# Reading a nanobody interface, mutation by mutation

The target is an HPt domain-containing protein from Aliivibrio.

Target sequence: MINIEMLDDMFGGDKEITQQLFELYLEENATTGDIILTQYESNDLSALFHTSHTLSGALGNLCEMDILPKIKEIEAAAKTENTPNKETIDTVIEGLNKIKEQMRNHLSS

Starting nanobody, numbered sequentially along the chain: QLQLVESGGGLVQAGGSMRLSCAASRNIVLFAMGWHRQAPGKQRELVAKISGDITNYADSVKGRFTISRDNTKNTVYLQMNSLKVEDTAVYYCAADNPLLGIEYWGQGTQVTVSS

In silico complex, binder last:
Amino acid sequence: MINIEMLDDMFGGDKEITQQLFELYLEENATTGDIILTQYESNDLSALFHTSHTLSGALGNLCEMDILPKIKEIEAAAKTENTPNKETIDTVIEGLNKIKEQMRNHLSS
Amino acid sequence: QLQLVESGGGLVQAGGSMRLSCAASRNIVLFAMGWHRQAPGKQRELVAKISGDITNYADSVKGRFTISRDNTKNTVYLQMNSLKVEDTAVYYCAADNPLLGIEYWGQGTQVTVSS
């Protein structure tokens, strides 16, 4: 889950910046969970590394604190050409869905 | 996905002026916007970049080129004055958000400076 209060504080309490970042994230990452699953199922570790590396950077910058360590596990395994654990993949996909829901609820409030 | 469409290129005499436009398909307020160029047989190079109110220019264009943006029109401009033959290139618009690791490019517009 994203720590929205911390993220708002990073931008001096400017909630409009946070809302615009969430809109941009949702547009760019609408299907990232499906992409990760496809890359895992096809054992495309190079693509999986790239996707997890970019996602780790983005969510880190958005003050995500719960699934970020699991994304970094995927990244590290893929970097050394090892297949990540399926449980880790499933945890990340579920977490990405919850993050999208969190962002959508924030934008509609 | 952010789409970038450049316009305003063409043929111009050395010493002349030209203004390029880059129309974005959505809000660009969170992006650093830039112009790059690629001459035949050369690598693509940064020409000008605007991030918030901060502008940066390649040494070869300082004092001749001006980048600007209009966030209400989702448009970025490159005013090119005192054009030289060596400014001949395809000019590309780019948008970058490093927080989310996002980068977009336009298809480019040809600028040809004749002597």

All structures and effects on binding described here are computational predictions, not measurements.

## 1. Positions 29 and 102

What happens when the binder changes V to I at position 29 and I to L at position 102? The modelled interface improves, and this variant becomes the incumbent, the design to beat.

In CDR1, V29 grazes target Q20, while I29 has no lasting contact. In CDR3, L102 lies against target L24 and E28, as I102 did. Elsewhere, binder R26 gains target L24 and binder L99 loses target F11. A subtly better fit is plausible, but neither mutation can be credited alone.

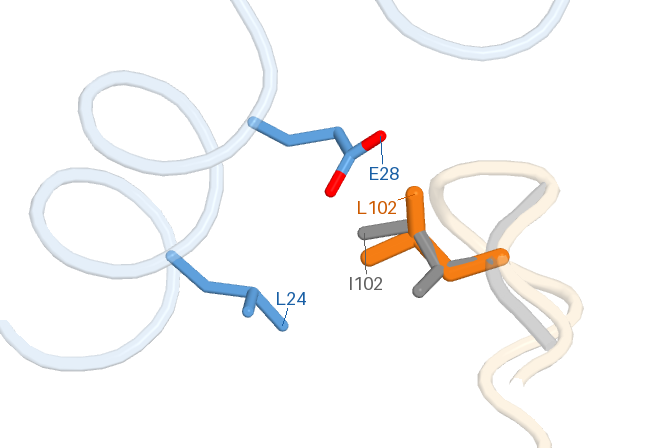
I to L at position 102, with the old side chain gray, the new one orange, and target L24 and E28 blue. These views use one predicted model apiece and draw its polar contacts as dashes; the description keeps to bonds found in a majority of the models.

## 2. Position 33

Does M to I at position 33, in CDR1, matter? The mutation is predicted to be neutral, so the incumbent stays.

Neither side chain keeps in touch with the target, which probably explains the indifference, although binder L99 regains target F11.

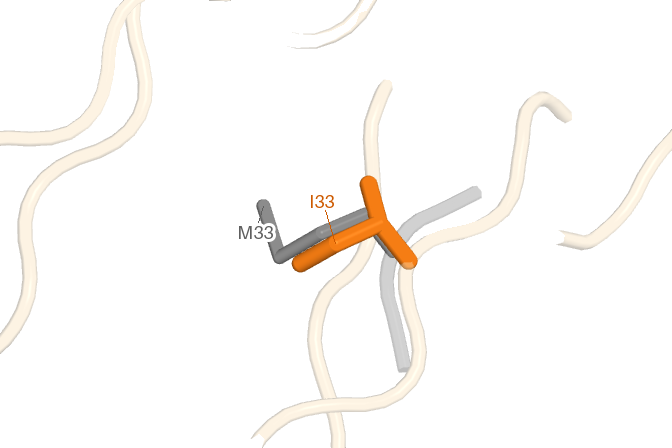
M to I at position 33, with no target residue near enough to draw.

## 3. Position 30

How does CDR1 respond to L to Y at position 30? The modelled interface deteriorates sharply.

Binder L30 nestles against Q20 and L21 on a target helix. With tyrosine, the binder cannot be placed reliably, so there are no new contacts to read. The ring may be too bulky for a spot that suits leucine.

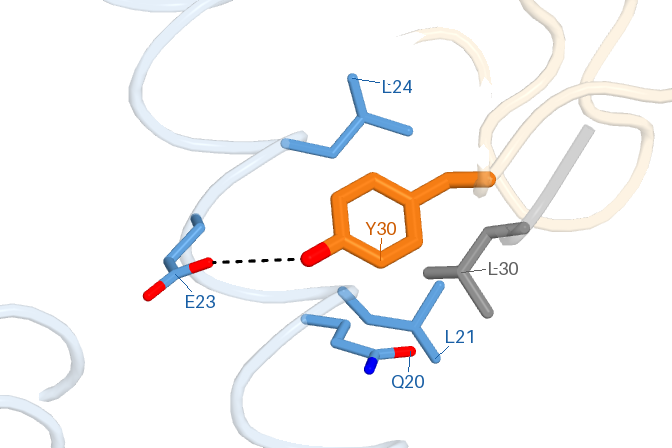
L to Y at position 30, beside target Q20, L21, E23 and L24.

## 4. Position 26

What follows from R to Y at position 26, also in CDR1? This variant is predicted to bind more weakly.

Binder R26 rests on target L24 and E27 and forms a salt bridge with the latter. Y26 keeps both neighbours, and also touches and hydrogen bonds to target E28. The added contacts apparently do not repay the loss of a positive charge beside these acidic residues.

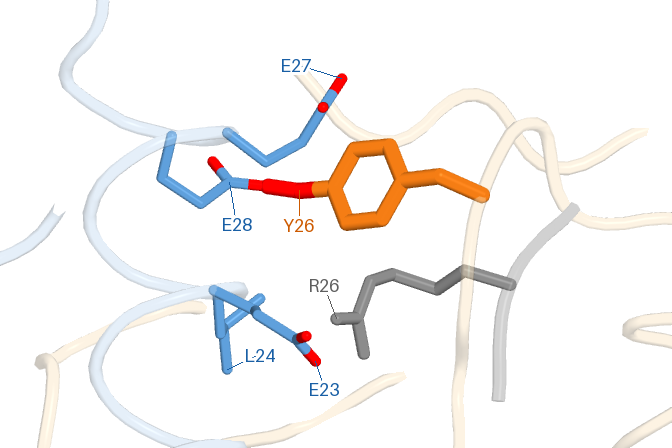
R to Y at position 26, with target E23, L24, E27 and E28.

## 5. Position 30

What about L to F at position 30, a ring without tyrosine's hydroxyl? The modelled interaction gets much weaker.

Binder L30's fit against target Q20 and L21 gives way to an uncertain binding arrangement. Since phenylalanine behaves like tyrosine, the likely problem is the ring's size or flat shape, rather than the hydroxyl.

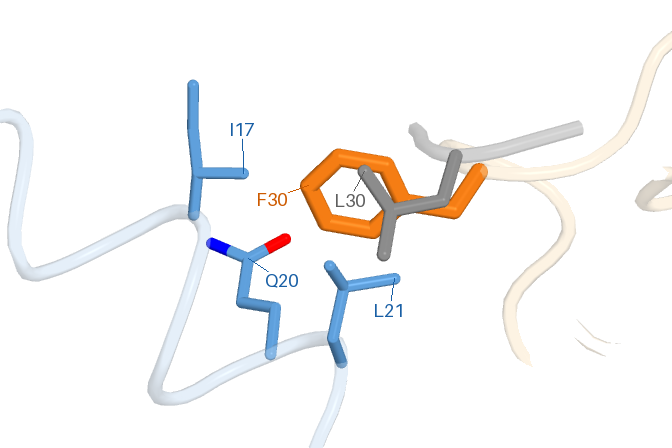
L to F at position 30, near target I17, Q20 and L21.

## 6. Positions 30 and 31

What if L to Y at position 30 comes with F to W at position 31? The pair is predicted to be strongly deleterious.

In the incumbent, these CDR1 neighbours cover target Q20, L21 and L24. Enlarging both leaves no trustworthy placement. Y30 does that unaided, so the variant says little about W31.

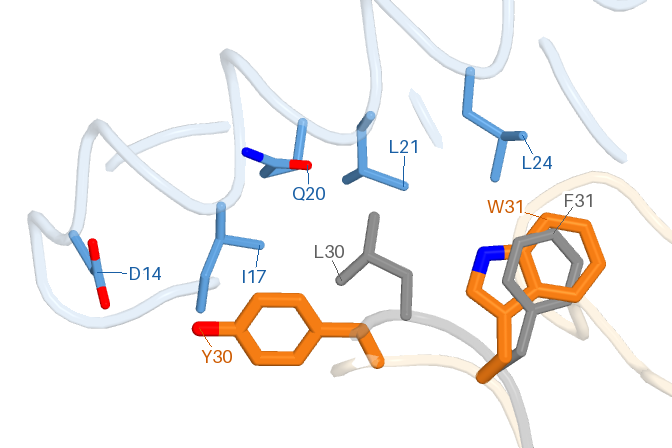
L to Y at position 30 and F to W at position 31, laid onto the incumbent's pose beside target Q20, L21 and L24.

## 7. Positions 99 and 102

How does CDR3 take L to W at position 99 together with L to F at position 102? Predicted binding is far weaker.

Binder W99 keeps the backbone hydrogen bond to target N61 and adds contact with target F11 and L21. F102 meets target L24 and E28, as leucine did, and binder N97 and Y104 also settle against that pair. These gains do not explain the result: touching more of the target need not mean fitting it better.

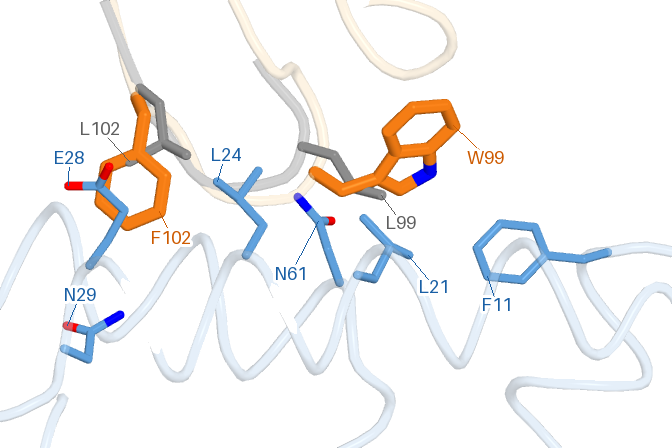
L to W at position 99 and L to F at position 102, with target F11, L21, L24, E28 and N61.

## 8. Position 31

What does F to M at position 31 do? The modelled interface deteriorates.

Binder F31 sits against target L24, whereas M31 only brushes it, and binder R26 loses its contact there too. The rigid ring probably covers this hydrophobic residue better than a slender, flexible chain can.

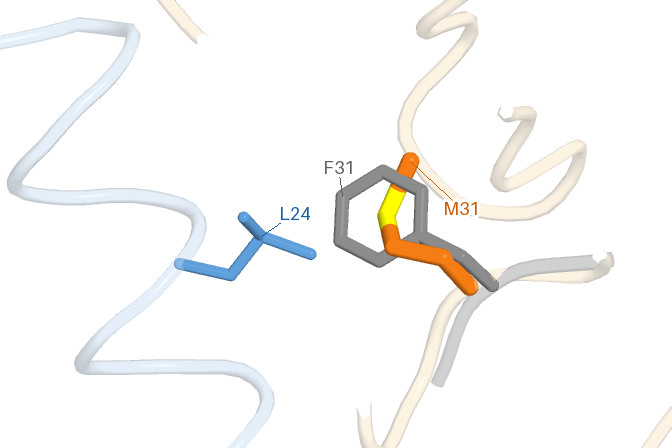
F to M at position 31, next to target L24.

## 9. Position 104

How does Y to K at position 104, at the end of CDR3, turn out? The variant is predicted to bind more tightly and becomes the incumbent.

Tyrosine's hydrogen bond to target E28 becomes a salt bridge from lysine. Binder L2, in the framework, gains a backbone hydrogen bond to the same glutamate, and binder L99 reaches target F11. Charge pairing is the likely benefit, since target E27 and E28 now each have a positive partner.

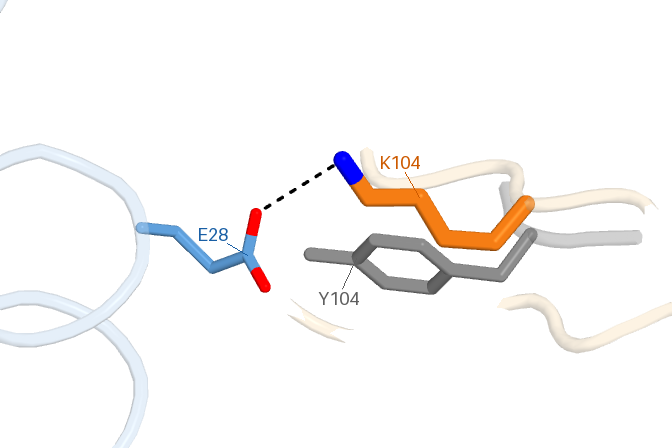
Y to K at position 104, beside target E28.

## 10. Position 99

What does L to W at position 99 do by itself? The modelled interaction gets weaker.

Binder L99 now touches target F11, L21 and N61. W99 keeps the backbone hydrogen bond to target N61 but trades target L21 for M10, while binder Q1 gains a hydrogen bond to the backbone of target E28. The large indole may fit this hydrophobic patch less snugly than leucine.

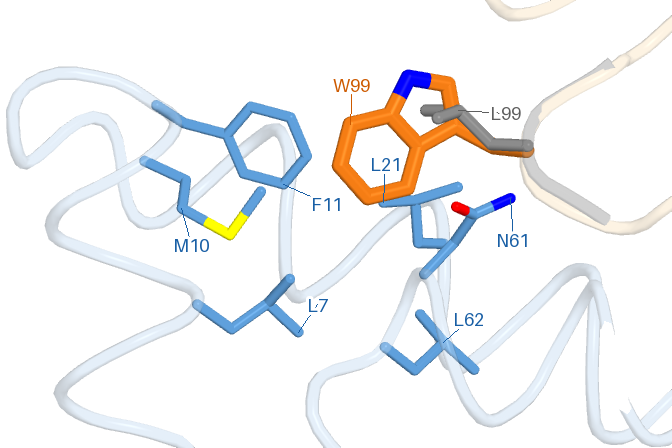
L to W at position 99, among target M10, F11, L21 and N61.

## 11. Position 26

Where does R to W at position 26 lead? The mutation is predicted to be severely deleterious.

The salt bridge to target E27 disappears, and W26 merely skims target L24. Binder Q1 and L2 pick up target E27, but L2 loses its hydrogen bond to target E28. In CDR3, L99 loses target L21 and L100 loses target Y25. Exchanging charge for bulk seems to unsettle the wider interface.

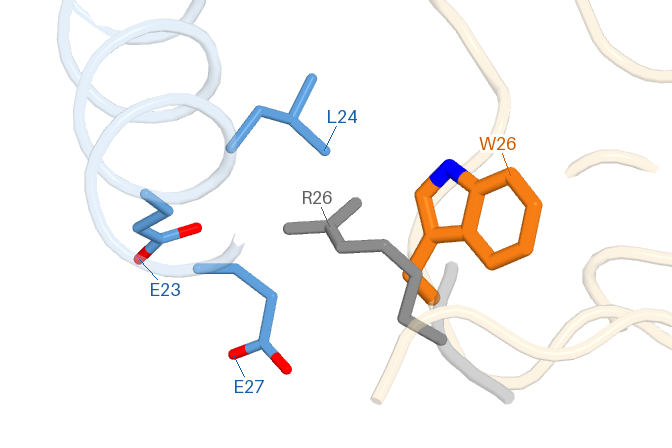
R to W at position 26, with target E23, L24 and E27.

## 12. Position 26

With binder K104 in place, how does R to Y at position 26 fare? The modelled interface deteriorates once again.

Y26 lies on target L24 and E27 and hydrogen bonds to target E28, but cannot form arginine's salt bridge. Evidently, a positive charge at binder position 104 does not make this one dispensable.

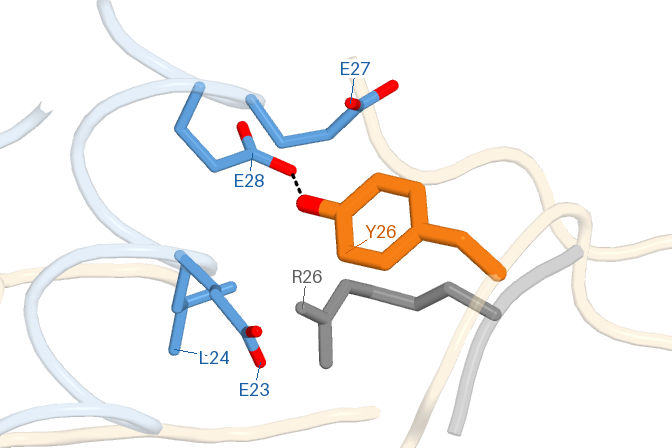
R to Y at position 26, near target E23, L24, E27 and E28.

## 13. Positions 30 and 99

What comes of combining L to F at position 30 with L to T at position 99? The variant is predicted to bind far more weakly.

The binder's leucines together reach target F11, Q20, L21, L24 and N61, and without them no dependable arrangement emerges. Small, polar threonine may cover less hydrophobic surface, but F30 is already disruptive alone and could account for the result.

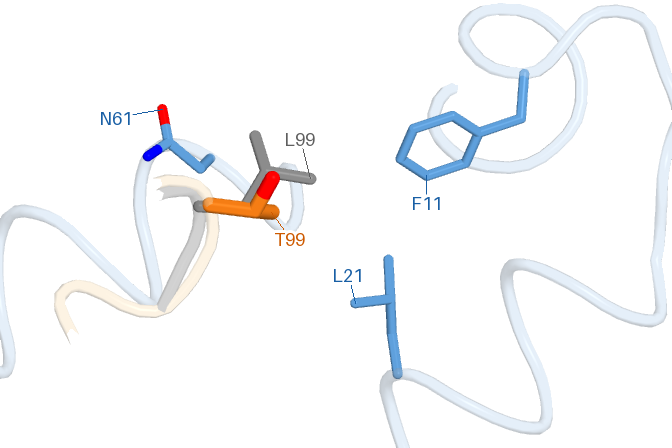
L to T at position 99, with target F11, L21 and N61.

## 14. Positions 30 and 102

How does L to Y at position 30 work alongside L to V at position 102? The modelled interaction becomes much weaker.

Both binder leucines touch target L24 in the incumbent, but the variant's placement is too uncertain to interpret. Shortening residue 102 does not rescue a design carrying Y30, and valine's own effect remains unknown.

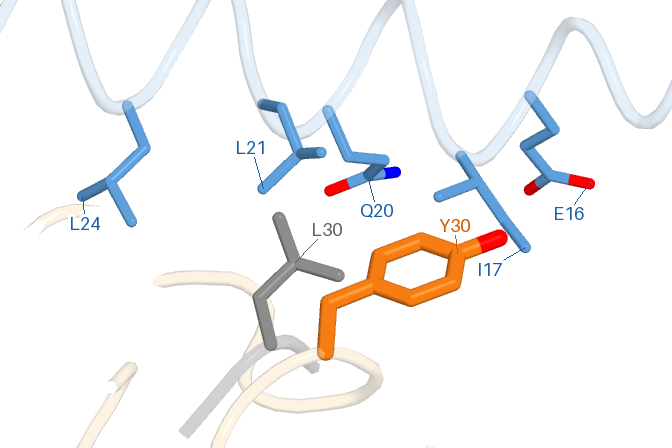
L to Y at position 30, beside target I17, Q20, L21 and L24.

## 15. Position 27

What is the effect of N to Y at position 27, in CDR1? The modelled interface deteriorates greatly.

Binder N27 only grazes target Q20, and Y27 finds no stable partner. Binder L2 loses its backbone hydrogen bond to target E28, but the contacts hardly explain so large a change. Asparagine might help shape the loop that presents binder R26 and L30.

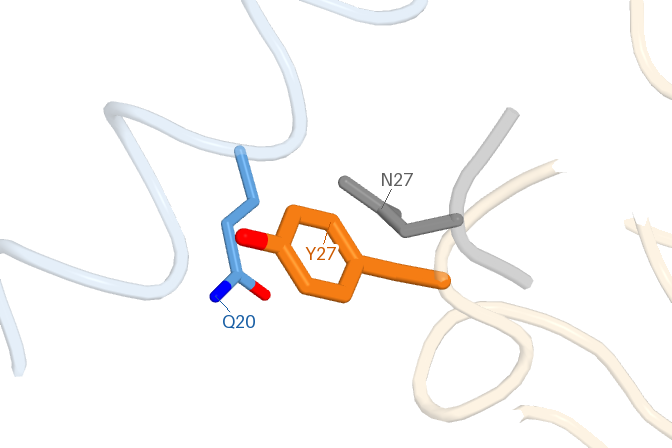
N to Y at position 27, near target Q20.

## 16. Positions 98 and 102

What happens with P to G at position 98 and L to I at position 102? Together they are predicted to be highly deleterious.

Binder residue 98 just brushes target N61 either way. I102 keeps target E28 but loses L24, the binder shifts on the target, and binder L2 loses its hydrogen bond. Glycine may loosen a loop that proline stiffens, although the two mutations cannot be separated here.

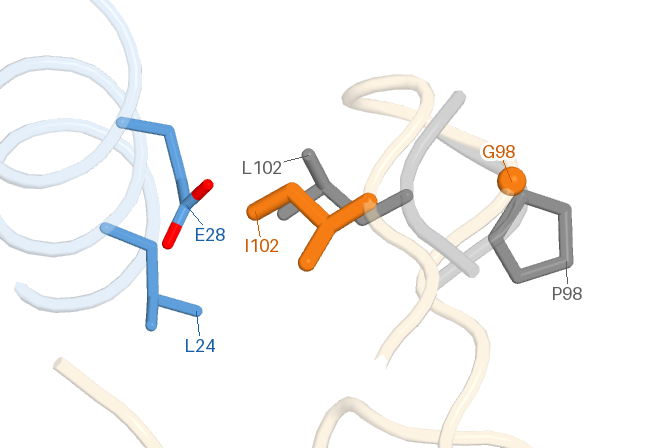
P to G at position 98 and L to I at position 102, with target L24 and E28.

## 17. Position 101

How does CDR3 respond to G to R at position 101? The modelled interaction gets stronger, and the variant takes over as incumbent.

Binder G101 has only glancing contact with target T54. R101 lies along G57 and A58 on a target helix, and binder Q1 gains a hydrogen bond to the backbone of target E28. Arginine forms no salt bridge here, so its benefit may come from laying a long side chain over small residues that leave room for it.

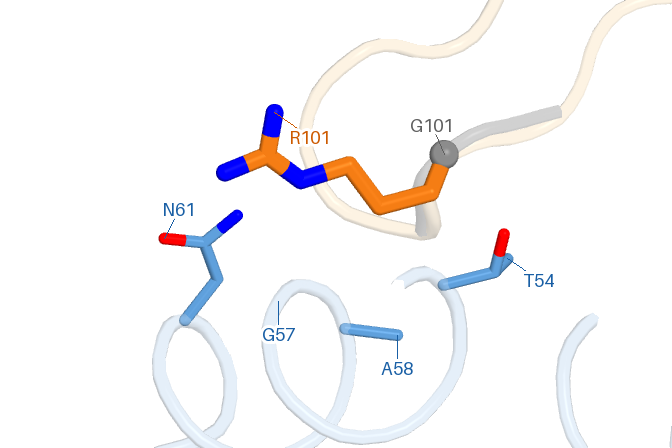
G to R at position 101, with target T54, G57, A58 and N61.

## The design and its lessons

The best design carries V to I at position 29, G to R at position 101, I to L at position 102 and Y to K at position 104. Its interface is modelled with confidence, and it is predicted to bind far more tightly than the start.

Final sequence: QLQLVESGGGLVQAGGSMRLSCAASRNIILFAMGWHRQAPGKQRELVAKISGDITNYADSVKGRFTISRDNTKNTVYLQMNSLKVEDTAVYYCAADNPLLRLEKWGQGTQVTVSS

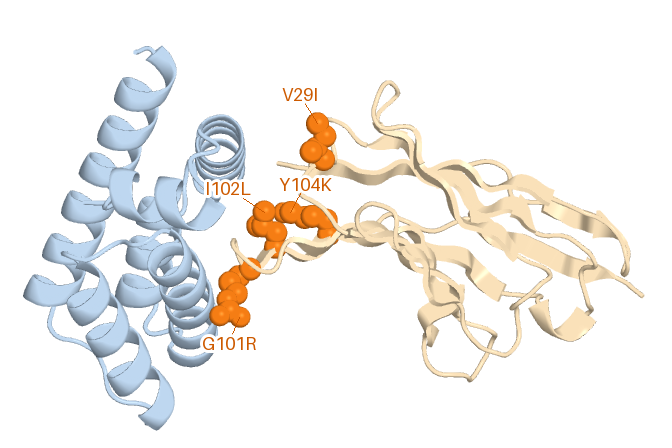
The whole final complex, with the target pale blue, the binder pale orange and side chains that differ from the start as orange spheres.

The predictions favor a leucine-rich binder surface centred on target L21 and L24. From CDR1, L30 meets target Q20 and L21, while the F31 ring covers target L24. From CDR3, L99 touches target F11 and L21 and makes a backbone hydrogen bond to target N61, and L102 spans target L24 and E28. Binder L100 contacts target L21, L24, Y25 and L62, though no variant tests it.

Around this core, they favor positive charge facing the target's glutamates, with binder R26 paired to E27 and binder K104 to E28. The binder's N-terminal Q1 and L2 add hydrogen bonds at target E28, and arginine is preferred to glycine at binder position 101, over target G57 and A58.

They disfavor aromatic rings at binder positions 26, 27 and 30, tryptophan at 99, methionine at 31, and glycine at 98 combined with isoleucine at 102. Against this target, predicted binding benefits from closely fitting hydrophobic side chains and matched charges, and suffers from added aromatic bulk at the positions tried.